The target is a bacterial ester cyclase.

Target sequence: MTHEENPKQTALNWAVAYNRHDPDEAAALYSDLVTNVQLPWANAVHGREAMRSTFVKVFEAFPDIKVEVENVFGEGPWVTVEWRFKGTMAGEFAGHPPNNSRFEMRGCEVFQVTGGKIVAQRGYWDKATMFAQLSINGDC

Starting minibinder: NEEFLKSLLRVAAKALKRAEEDPDSEELKAVVETYYAEFSQYYDEYAESSPEFARIYEELKDFLERNQ

Predicted structure:
């Protein structure tokens, strides 16, 4: 275990990078072997390059996106962040054109951090709540 | 989709190569196990249409059988 960074700090740095809208800073937190599962989506994201692309897409869809960290729990390499995200849908999202609607919702992100890098990530949040707030239909 | 499959194949192949070069690494073995499980989940969707998917699937399987 490295003593220079701990898993909780890596998860907090993820939120900082998100709020800076910096896809390179965000991607640098990840192992090049990472798997990121967002439970609302069918397909996981694999690898640092694909994670960077995901961040670019989210910042394009929600240019004002902001995350607030409400709680952080950690044990060994595992960290859970309770978060609150908000943003305005000013770009394409989930196959829907922009409609300038807003969302604000809570969720949970689980990280596995090894060697100072995120090797696994799981997002647990309610798709129906987000889609209702954004006034979009799709994956019923 | 095409981007998903491309990334899955690339990263799984990288994980397998590193695990083969360091077979005593429990971390890398666990990563290969994760990718084998995911390949198994998508097998019916991609095995016939993607020769590369099918090949990497068999390589993941063979690695885990040899290193059980």
């Amino acid at each position: 275990m490295t003593h220079e960074e701990n898993p909780k700090q890596t998860a907090l740095n993820w939120a900082v990078a998100y709020n800076r809208h910096d896809p390179d800073e965000a991607a640098a937190l990840y192992s090049d072997l990472v798997t990121n599962v967002q439970l609302p989506w069918a397909n996981a994201v694999h690898g640092r390059e694909a994670m960077r692309s995901t961040f670019v897409k989210v910042f394009e869809a929600f240019p004002d996106i902001k995350v607030e960290v409400e709680n952080v729990f950690g044990e060994g390499p595992w960290v859970t962040v309770e978060w609150r995200f908000k943003g305005t849908m000013a770009g394409e999202f989930a196959g829907h054109p922009p409609n300038n609607s807003r969302f604000e919702m809570r969720g949970c992100e689980v990280f596995q951090v090894t060697g100072g890098k995120i090797v696994a990530q799981r997002g647990y949040w309610d798709k129906a709540t987000m889609f209702a707030q954004l006034s979009i239909n799709g994956d019923c | 989709n095409e981007e998903f499959l491309k990334s899955l194949l690339r990263v799984a192949a990288k994980a397998l190569k590193r695990a083969e070069e360091d077979p005593d690494s429990e971390e890398l073995k666990a990563v290969v196990e994760t990718y084998y499980a995911e390949f198994s989940q998508y097998y019916d969707e991609y095995a016939e249409s993607s020769p590369e998917f099918a090949r990497i699937y068999e390589e993941l399987k063979d690695f885990l059988e040899r290193n059980q």

The structures here all come from modeling, so every effect on binding is a prediction, not a measurement.

## Variant 1: V31A

After V31A, the binder is predicted to hold the target more loosely than the starting design, our first baseline. Binder Val31, in helix 2, only grazes target Leu33, and so does alanine. These contacts leave the loss unexplained.

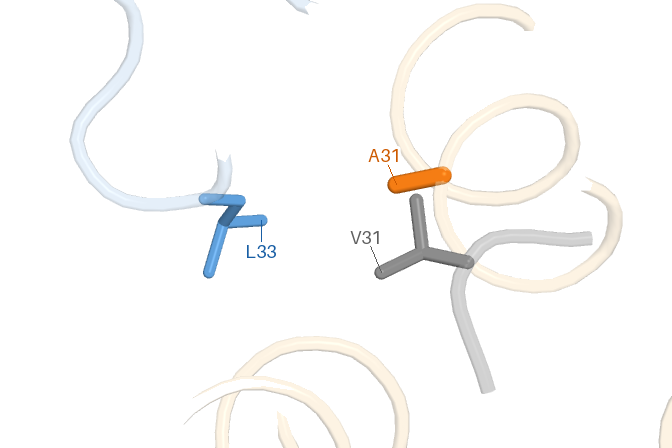
V31A beside target Leu33, with the old side chain gray, the new one orange and target residues blue. Throughout, dashed lines are the polar contacts of just the one model drawn; the discussion ignores those that don't recur across predictions.

## Variant 2: F4L

For the binder carrying F4L, the computed association is disfavored relative to the baseline. Both side chains rest against target Asn43 from the start of helix 1. The contact survives, so perhaps a flat ring covers this loop better than a branched chain.

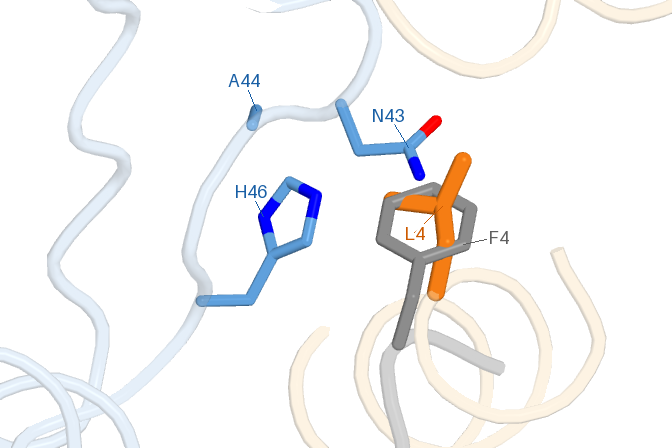
F4L with target Asn43, Ala44 and His46.

## Variant 3: V11F

Given V11F, the binder is predicted to bind better. Valine in helix 1 lies against target Leu33 and His46; phenylalanine keeps both and reaches Gly47, plausibly filling the space between these loops.

Binder Ser7 gains a hydrogen bond to target His46, while binder Arg18 and Val31 settle against target Leu33 and Val119, respectively. Binder Ala15 loses target Leu33, and binder Tyr35 loses its bond to target Thr35. We carry V11F forward as the baseline.

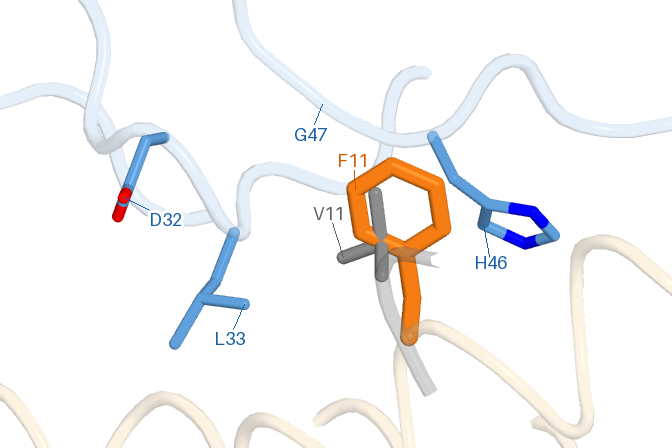
V11F with target Leu33, His46 and Gly47.

## Variant 4: F11G/E27V/Y42L

F11G/E27V/Y42L appears highly detrimental to predicted binding, and the complex cannot be modeled reliably. Binder Glu27 and Tyr42 only brush the target in the baseline, so losing the Phe11 ring is the natural suspect, though the edits are not separated.

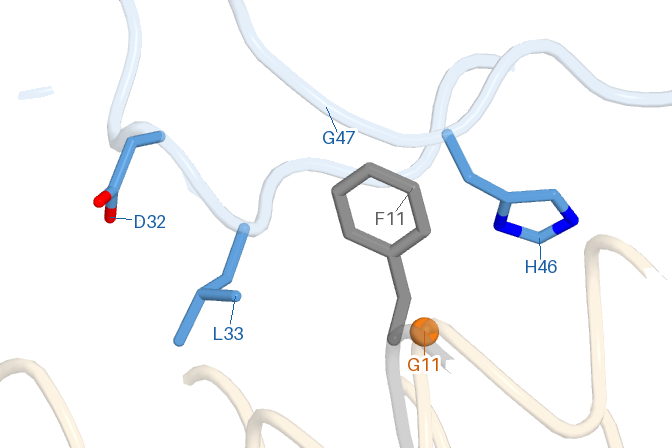
F11G with target Leu33, His46 and Gly47.

## Variant 5: F4I/E27S/Y42F

The F4I/E27S/Y42F variant underperforms the baseline in modeled binding. Binder Phe4 now spans target Asn43, Ala44 and His46, whereas isoleucine keeps only Asn43. Binder Ser27 remains peripheral, and Phe42, lacking tyrosine's hydroxyl, makes no lasting contact. Any of these could contribute.

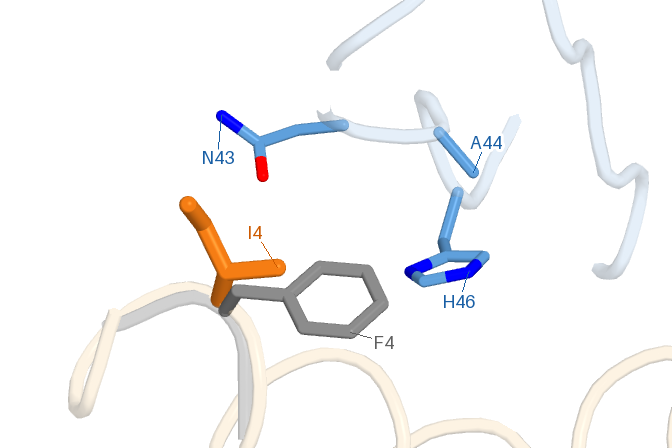
F4I with target Asn43, Ala44 and His46.

## Variant 6: L8F/F11W

For L8F/F11W, the predicted effect on binding is unfavorable. Both larger side chains keep their partners, including target His46, but binder Phe4 loses target Ala44 and His46, and binder Ser7 loses its hydrogen bond. The added bulk may crowd the histidine.

Binder Thr34 gains a bond to target Gln112, while binder Glu27 meets target Ser31 and comes close to the like-charged Asp32.

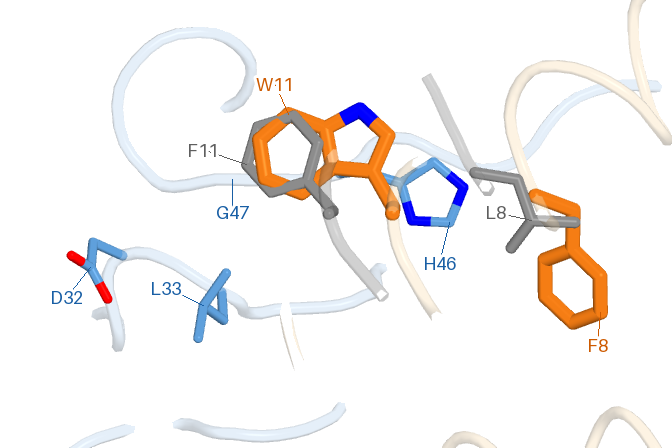
L8F/F11W with target Leu33, His46 and Gly47.

## Variant 7: E38D

After E38D, we expect a looser hold than the baseline's. From helix 2, binder Glu38 lies against target His46 and hydrogen-bonds to it. Aspartate merely skims target Thr35, and binder Phe11 also loses target Leu33. The charge is unchanged, so reach is probably what matters.

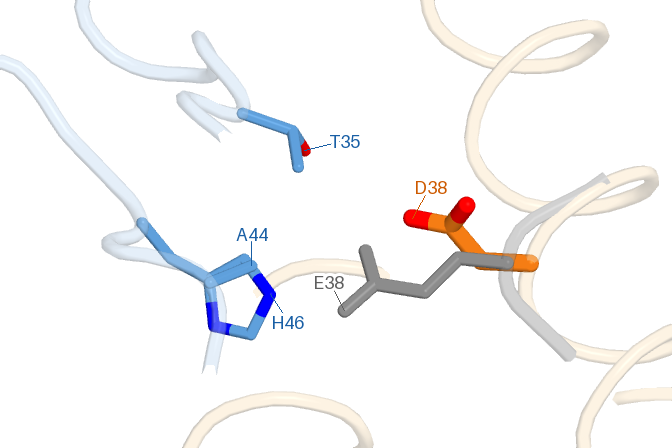
E38D with target Thr35, Ala44 and His46.

## Variant 8: F11V/L16I/T34I

With F11V/L16I/T34I, the predicted association is on par with the baseline, which stays. Binder Val11 gives up target Gly47, and position 16 remains outside the interface. Binder Ile34 turns threonine's glancing contacts into close packing with target Gln112, Val119 and Ala120, which may offset the missing ring.

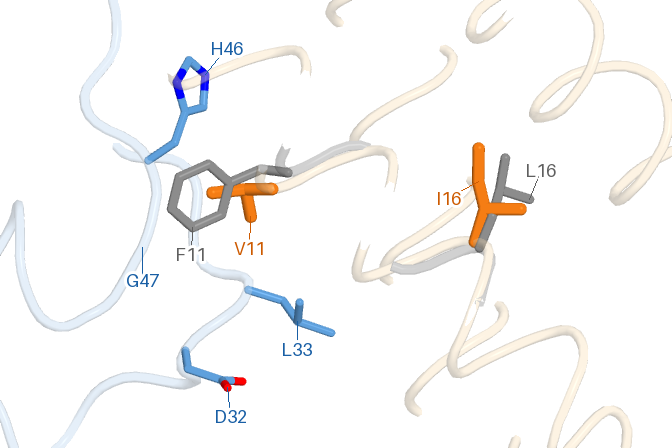
F11V/L16I with target Leu33, His46 and Gly47.

## Variant 9: F11Q

Given F11Q, the binder is expected to bind much worse. Glutamine keeps target His46 and hydrogen-bonds to the Asp32 backbone, but gives up Leu33 and Gly47. Although binder Ala15 regains target Leu33, a polar amide seems a poor substitute for nonpolar surface here.

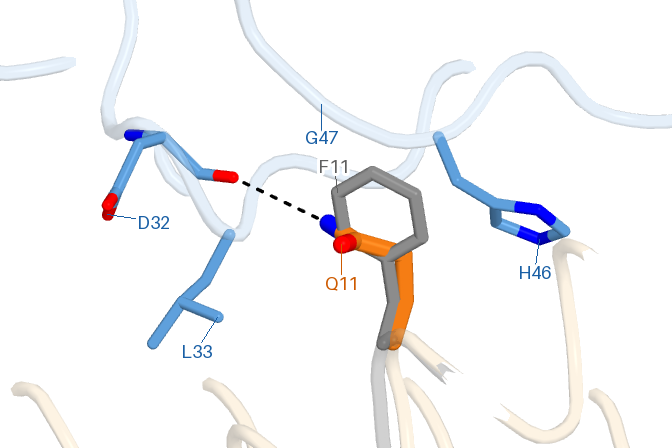
F11Q with target Asp32, Leu33, His46 and Gly47.

## Variant 10: F4Y

F4Y appears inconsequential for predicted binding. Tyrosine covers target Asn43, Ala44 and His46 just as phenylalanine does, suggesting that the ring matters and the hydroxyl is simply tolerated. We keep the baseline.

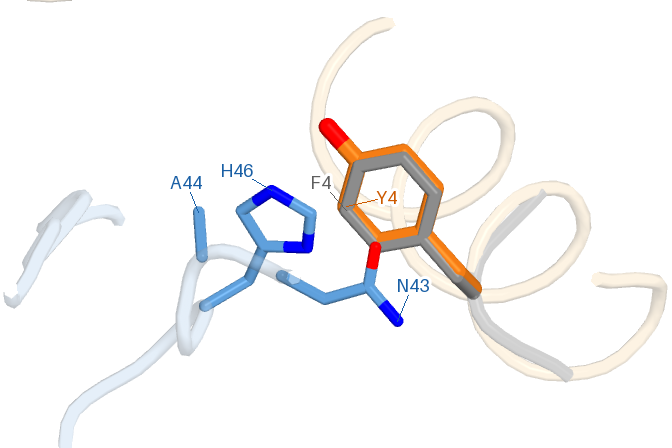
F4Y with target Asn43, Ala44 and His46.

## Variant 11: F11R/V31T

The F11R/V31T variant falls far below the baseline in computed binding, with no trustworthy placement on the target. Binder Phe11 and Val31 both lie against target Leu33, so these edits plausibly put charge and polarity where the target wants hydrocarbon. We cannot apportion the loss.

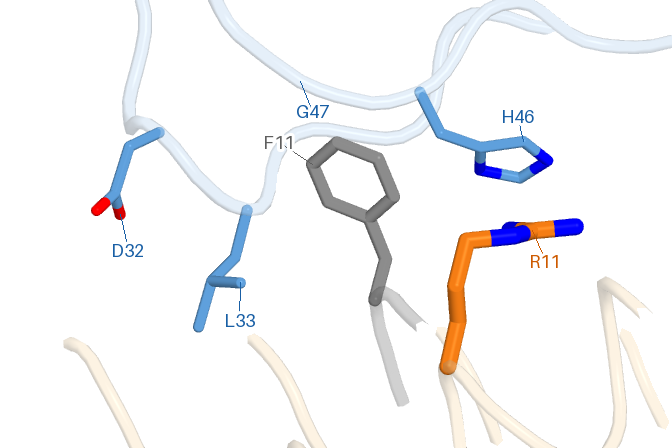
F11R with target Leu33, His46 and Gly47.

## Variant 12: F4Q/E27L/Y35L

For F4Q/E27L/Y35L, the modeled effect is unfavorable, and the binder docks differently. Binder Gln4 and Leu35 both lose touch with the target; the baseline's Tyr35 lies against target Leu33 and His46 and bonds to the Leu33 backbone. Binder Leu27 meets another patch, target Arg106, Gly107 and Tyr124. Removing both rings may unseat the original arrangement.

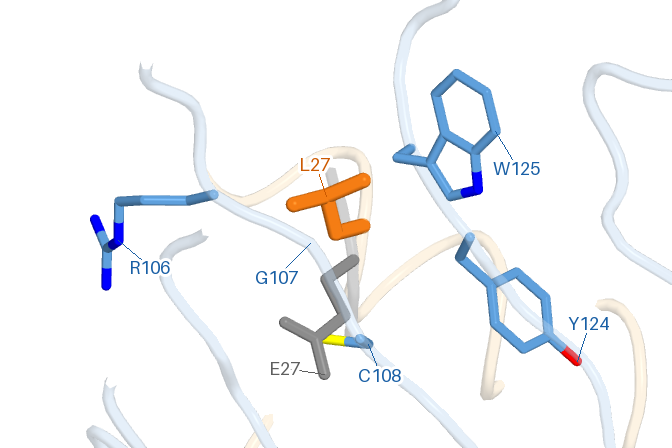
E27L near target Arg106, Gly107 and Tyr124, with the old binder laid onto the new pose.

## Variant 13: E58Q

After E58Q, the binder is predicted to hold on about as tightly as the baseline. Position 58 sits in helix 3, and neither side chain engages the target. The edit is not kept.

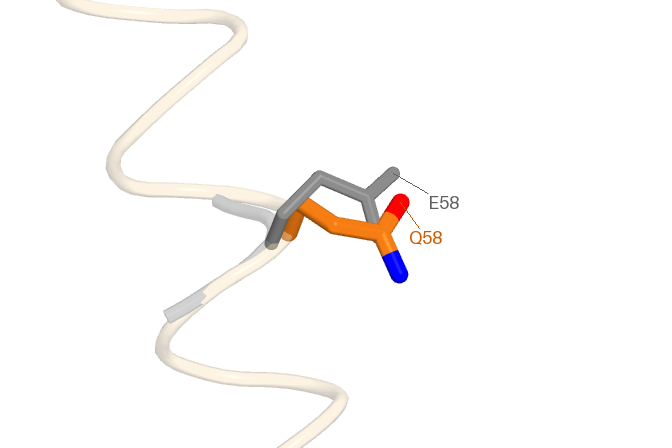
E58Q, with no target residue close enough to draw.

## Variant 14: F11N/V31A/Y35A

With F11N/V31A/Y35A, the computed association is strongly disfavored. Binder Asn11 retains only target His46, binder Ala31 keeps target Leu33 but loses Val119, and binder Ala35 no longer reaches the target. Binder Arg18 also slips off Leu33. Together, the edits strip much of the cover from that leucine, a likely reason for the drop.

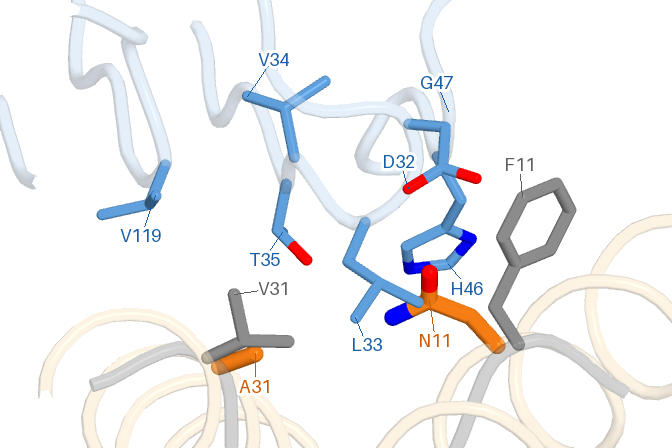
F11N/V31A with target Leu33, His46, Gly47 and Val119.

## Variant 15: F4Y/K14E/T34N

Given F4Y/K14E/T34N, the binder is predicted to bind better. Binder Tyr4 preserves the ring contacts, and binder Glu14 rests against target Leu33 as lysine did. Binder Asn34 replaces faint contacts with a hydrogen bond to target Gln112, and binder Tyr35 adds one to the target's Val34 backbone.

F4Y alone makes little difference, so the gain probably involves the other edits, which we cannot separate. All three enter the baseline.

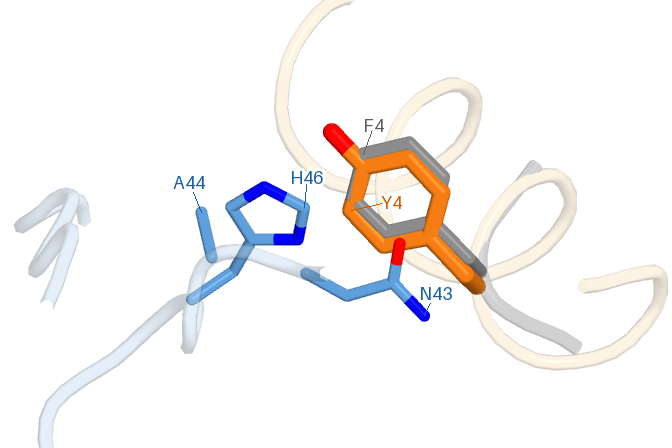
F4Y with target Asn43, Ala44 and His46.

## Variant 16: R18K/E27V/A30Q

R18K/E27V/A30Q appears very damaging to modeled binding. Binder Lys18 keeps arginine's salt bridge to target Asp32 but loses the contact with Leu33. Binder Val27 leans on target Thr114, and binder Gln30 bonds to target Gln112. The lost packing may matter, but the contacts hardly explain so large a fall.

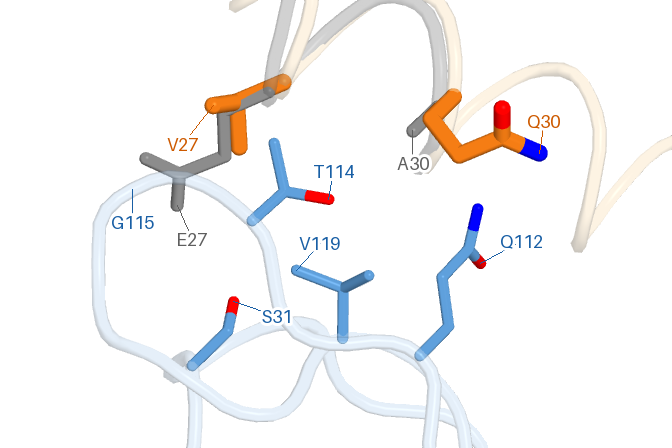
E27V/A30Q with target Gln112, Thr114 and Val119.

## Variant 17: F39M/Y42K

The F39M/Y42K variant outperforms the baseline in predicted binding. Binder Lys42 keeps tyrosine's hydrogen bond to the target's Ala42 backbone and adds one to Asn43; a flexible donor may suit this loop. Position 39 makes no lasting target contact either way, though it could act indirectly.

Binder Asn34 also gains a bond to the target's Val119 backbone, and binder Tyr35 closes onto target Leu33. The pair goes into the baseline together.

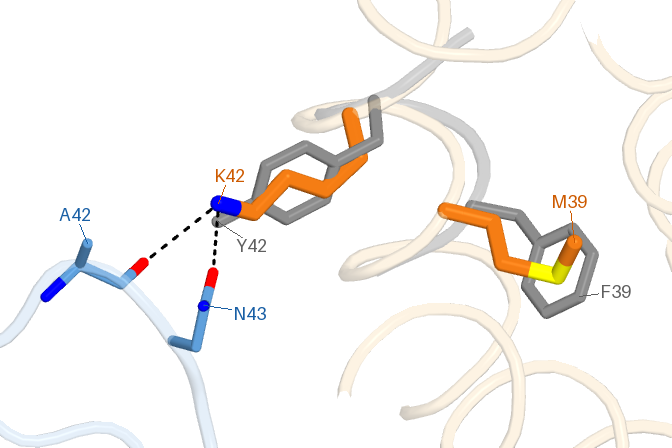
F39M/Y42K with target Ala42 and Asn43.

## Variant 18: L28I/Y35H/E38L

For L28I/Y35H/E38L, the predicted effect is strongly unfavorable. Binder Ile28 loses a faint contact with target Leu33. Binder His35 keeps the Leu33 backbone bond and the Thr35 contact, but loses the target's Val34 and His46. Binder Leu38 cannot make glutamate's bonds to target Thr35 and His46, and meets Ala44 instead.

Binder Ser7 and Leu8 also release His46. Although binder Tyr4 gains a bond to it, the network around that histidine largely unravels, which probably explains the loss.

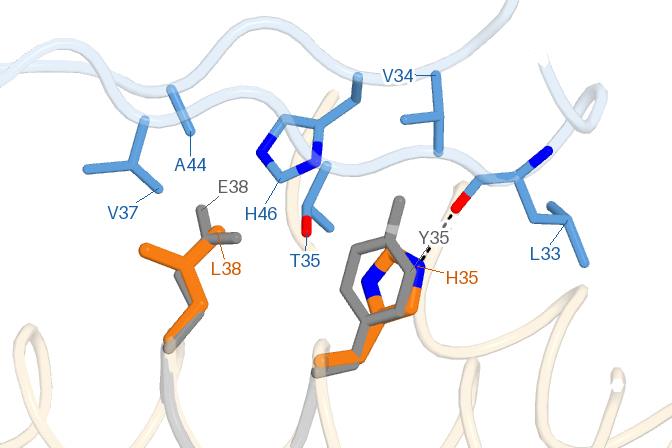
Y35H/E38L with target Leu33, Val34, Thr35, Ala44 and His46.

## What the predictions favor

The best design is variant 17, carrying F4Y/V11F/K14E/T34N/F39M/Y42K. It is predicted to bind far better than the starting design, with a confidently modeled interface.

Final sequence: NEEYLKSLLRFAAEALKRAEEDPDSEELKAVVENYYAEMSQKYDEYAESSPEFARIYEELKDFLERNQ

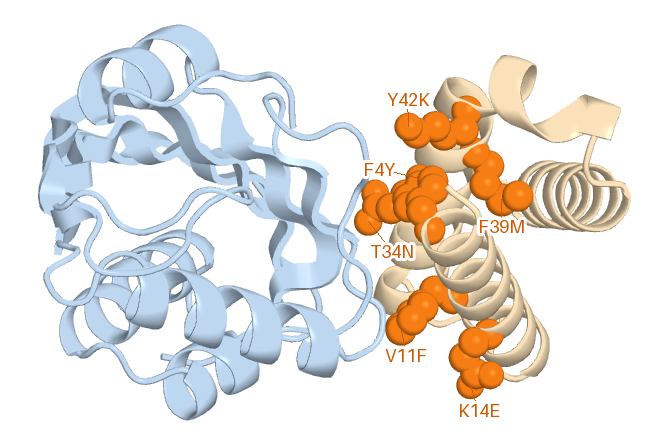
The final complex, with the target pale blue, the binder pale orange and side chains that differ from the start as orange spheres.

The predictions favor surrounding target Leu33 and His46. On the binder, phenylalanine at 11 bridges them, with support from valine at 31 and tyrosine at 35, whose hydroxyl can bond to exposed backbone. Position 4 prefers phenylalanine or tyrosine, and position 38 needs glutamate's reach to His46.

The best model also uses binder Ser7 and Leu8 at His46, and binder Arg18 at target Asp32 and Leu33. At the edges, binder Asn34 bonds to target Gln112 and Val119, and binder Lys42 to target Ala42 and Asn43, though neither is tested alone.

The models argue against polar residues or glycine at binder position 11, against enlarging 8 and 11 together, and against shortening 31 or 38 or replacing the rings at 4 and 35. Above all, avoid trading the packing around target Leu33 and His46 for an isolated hydrogen bond.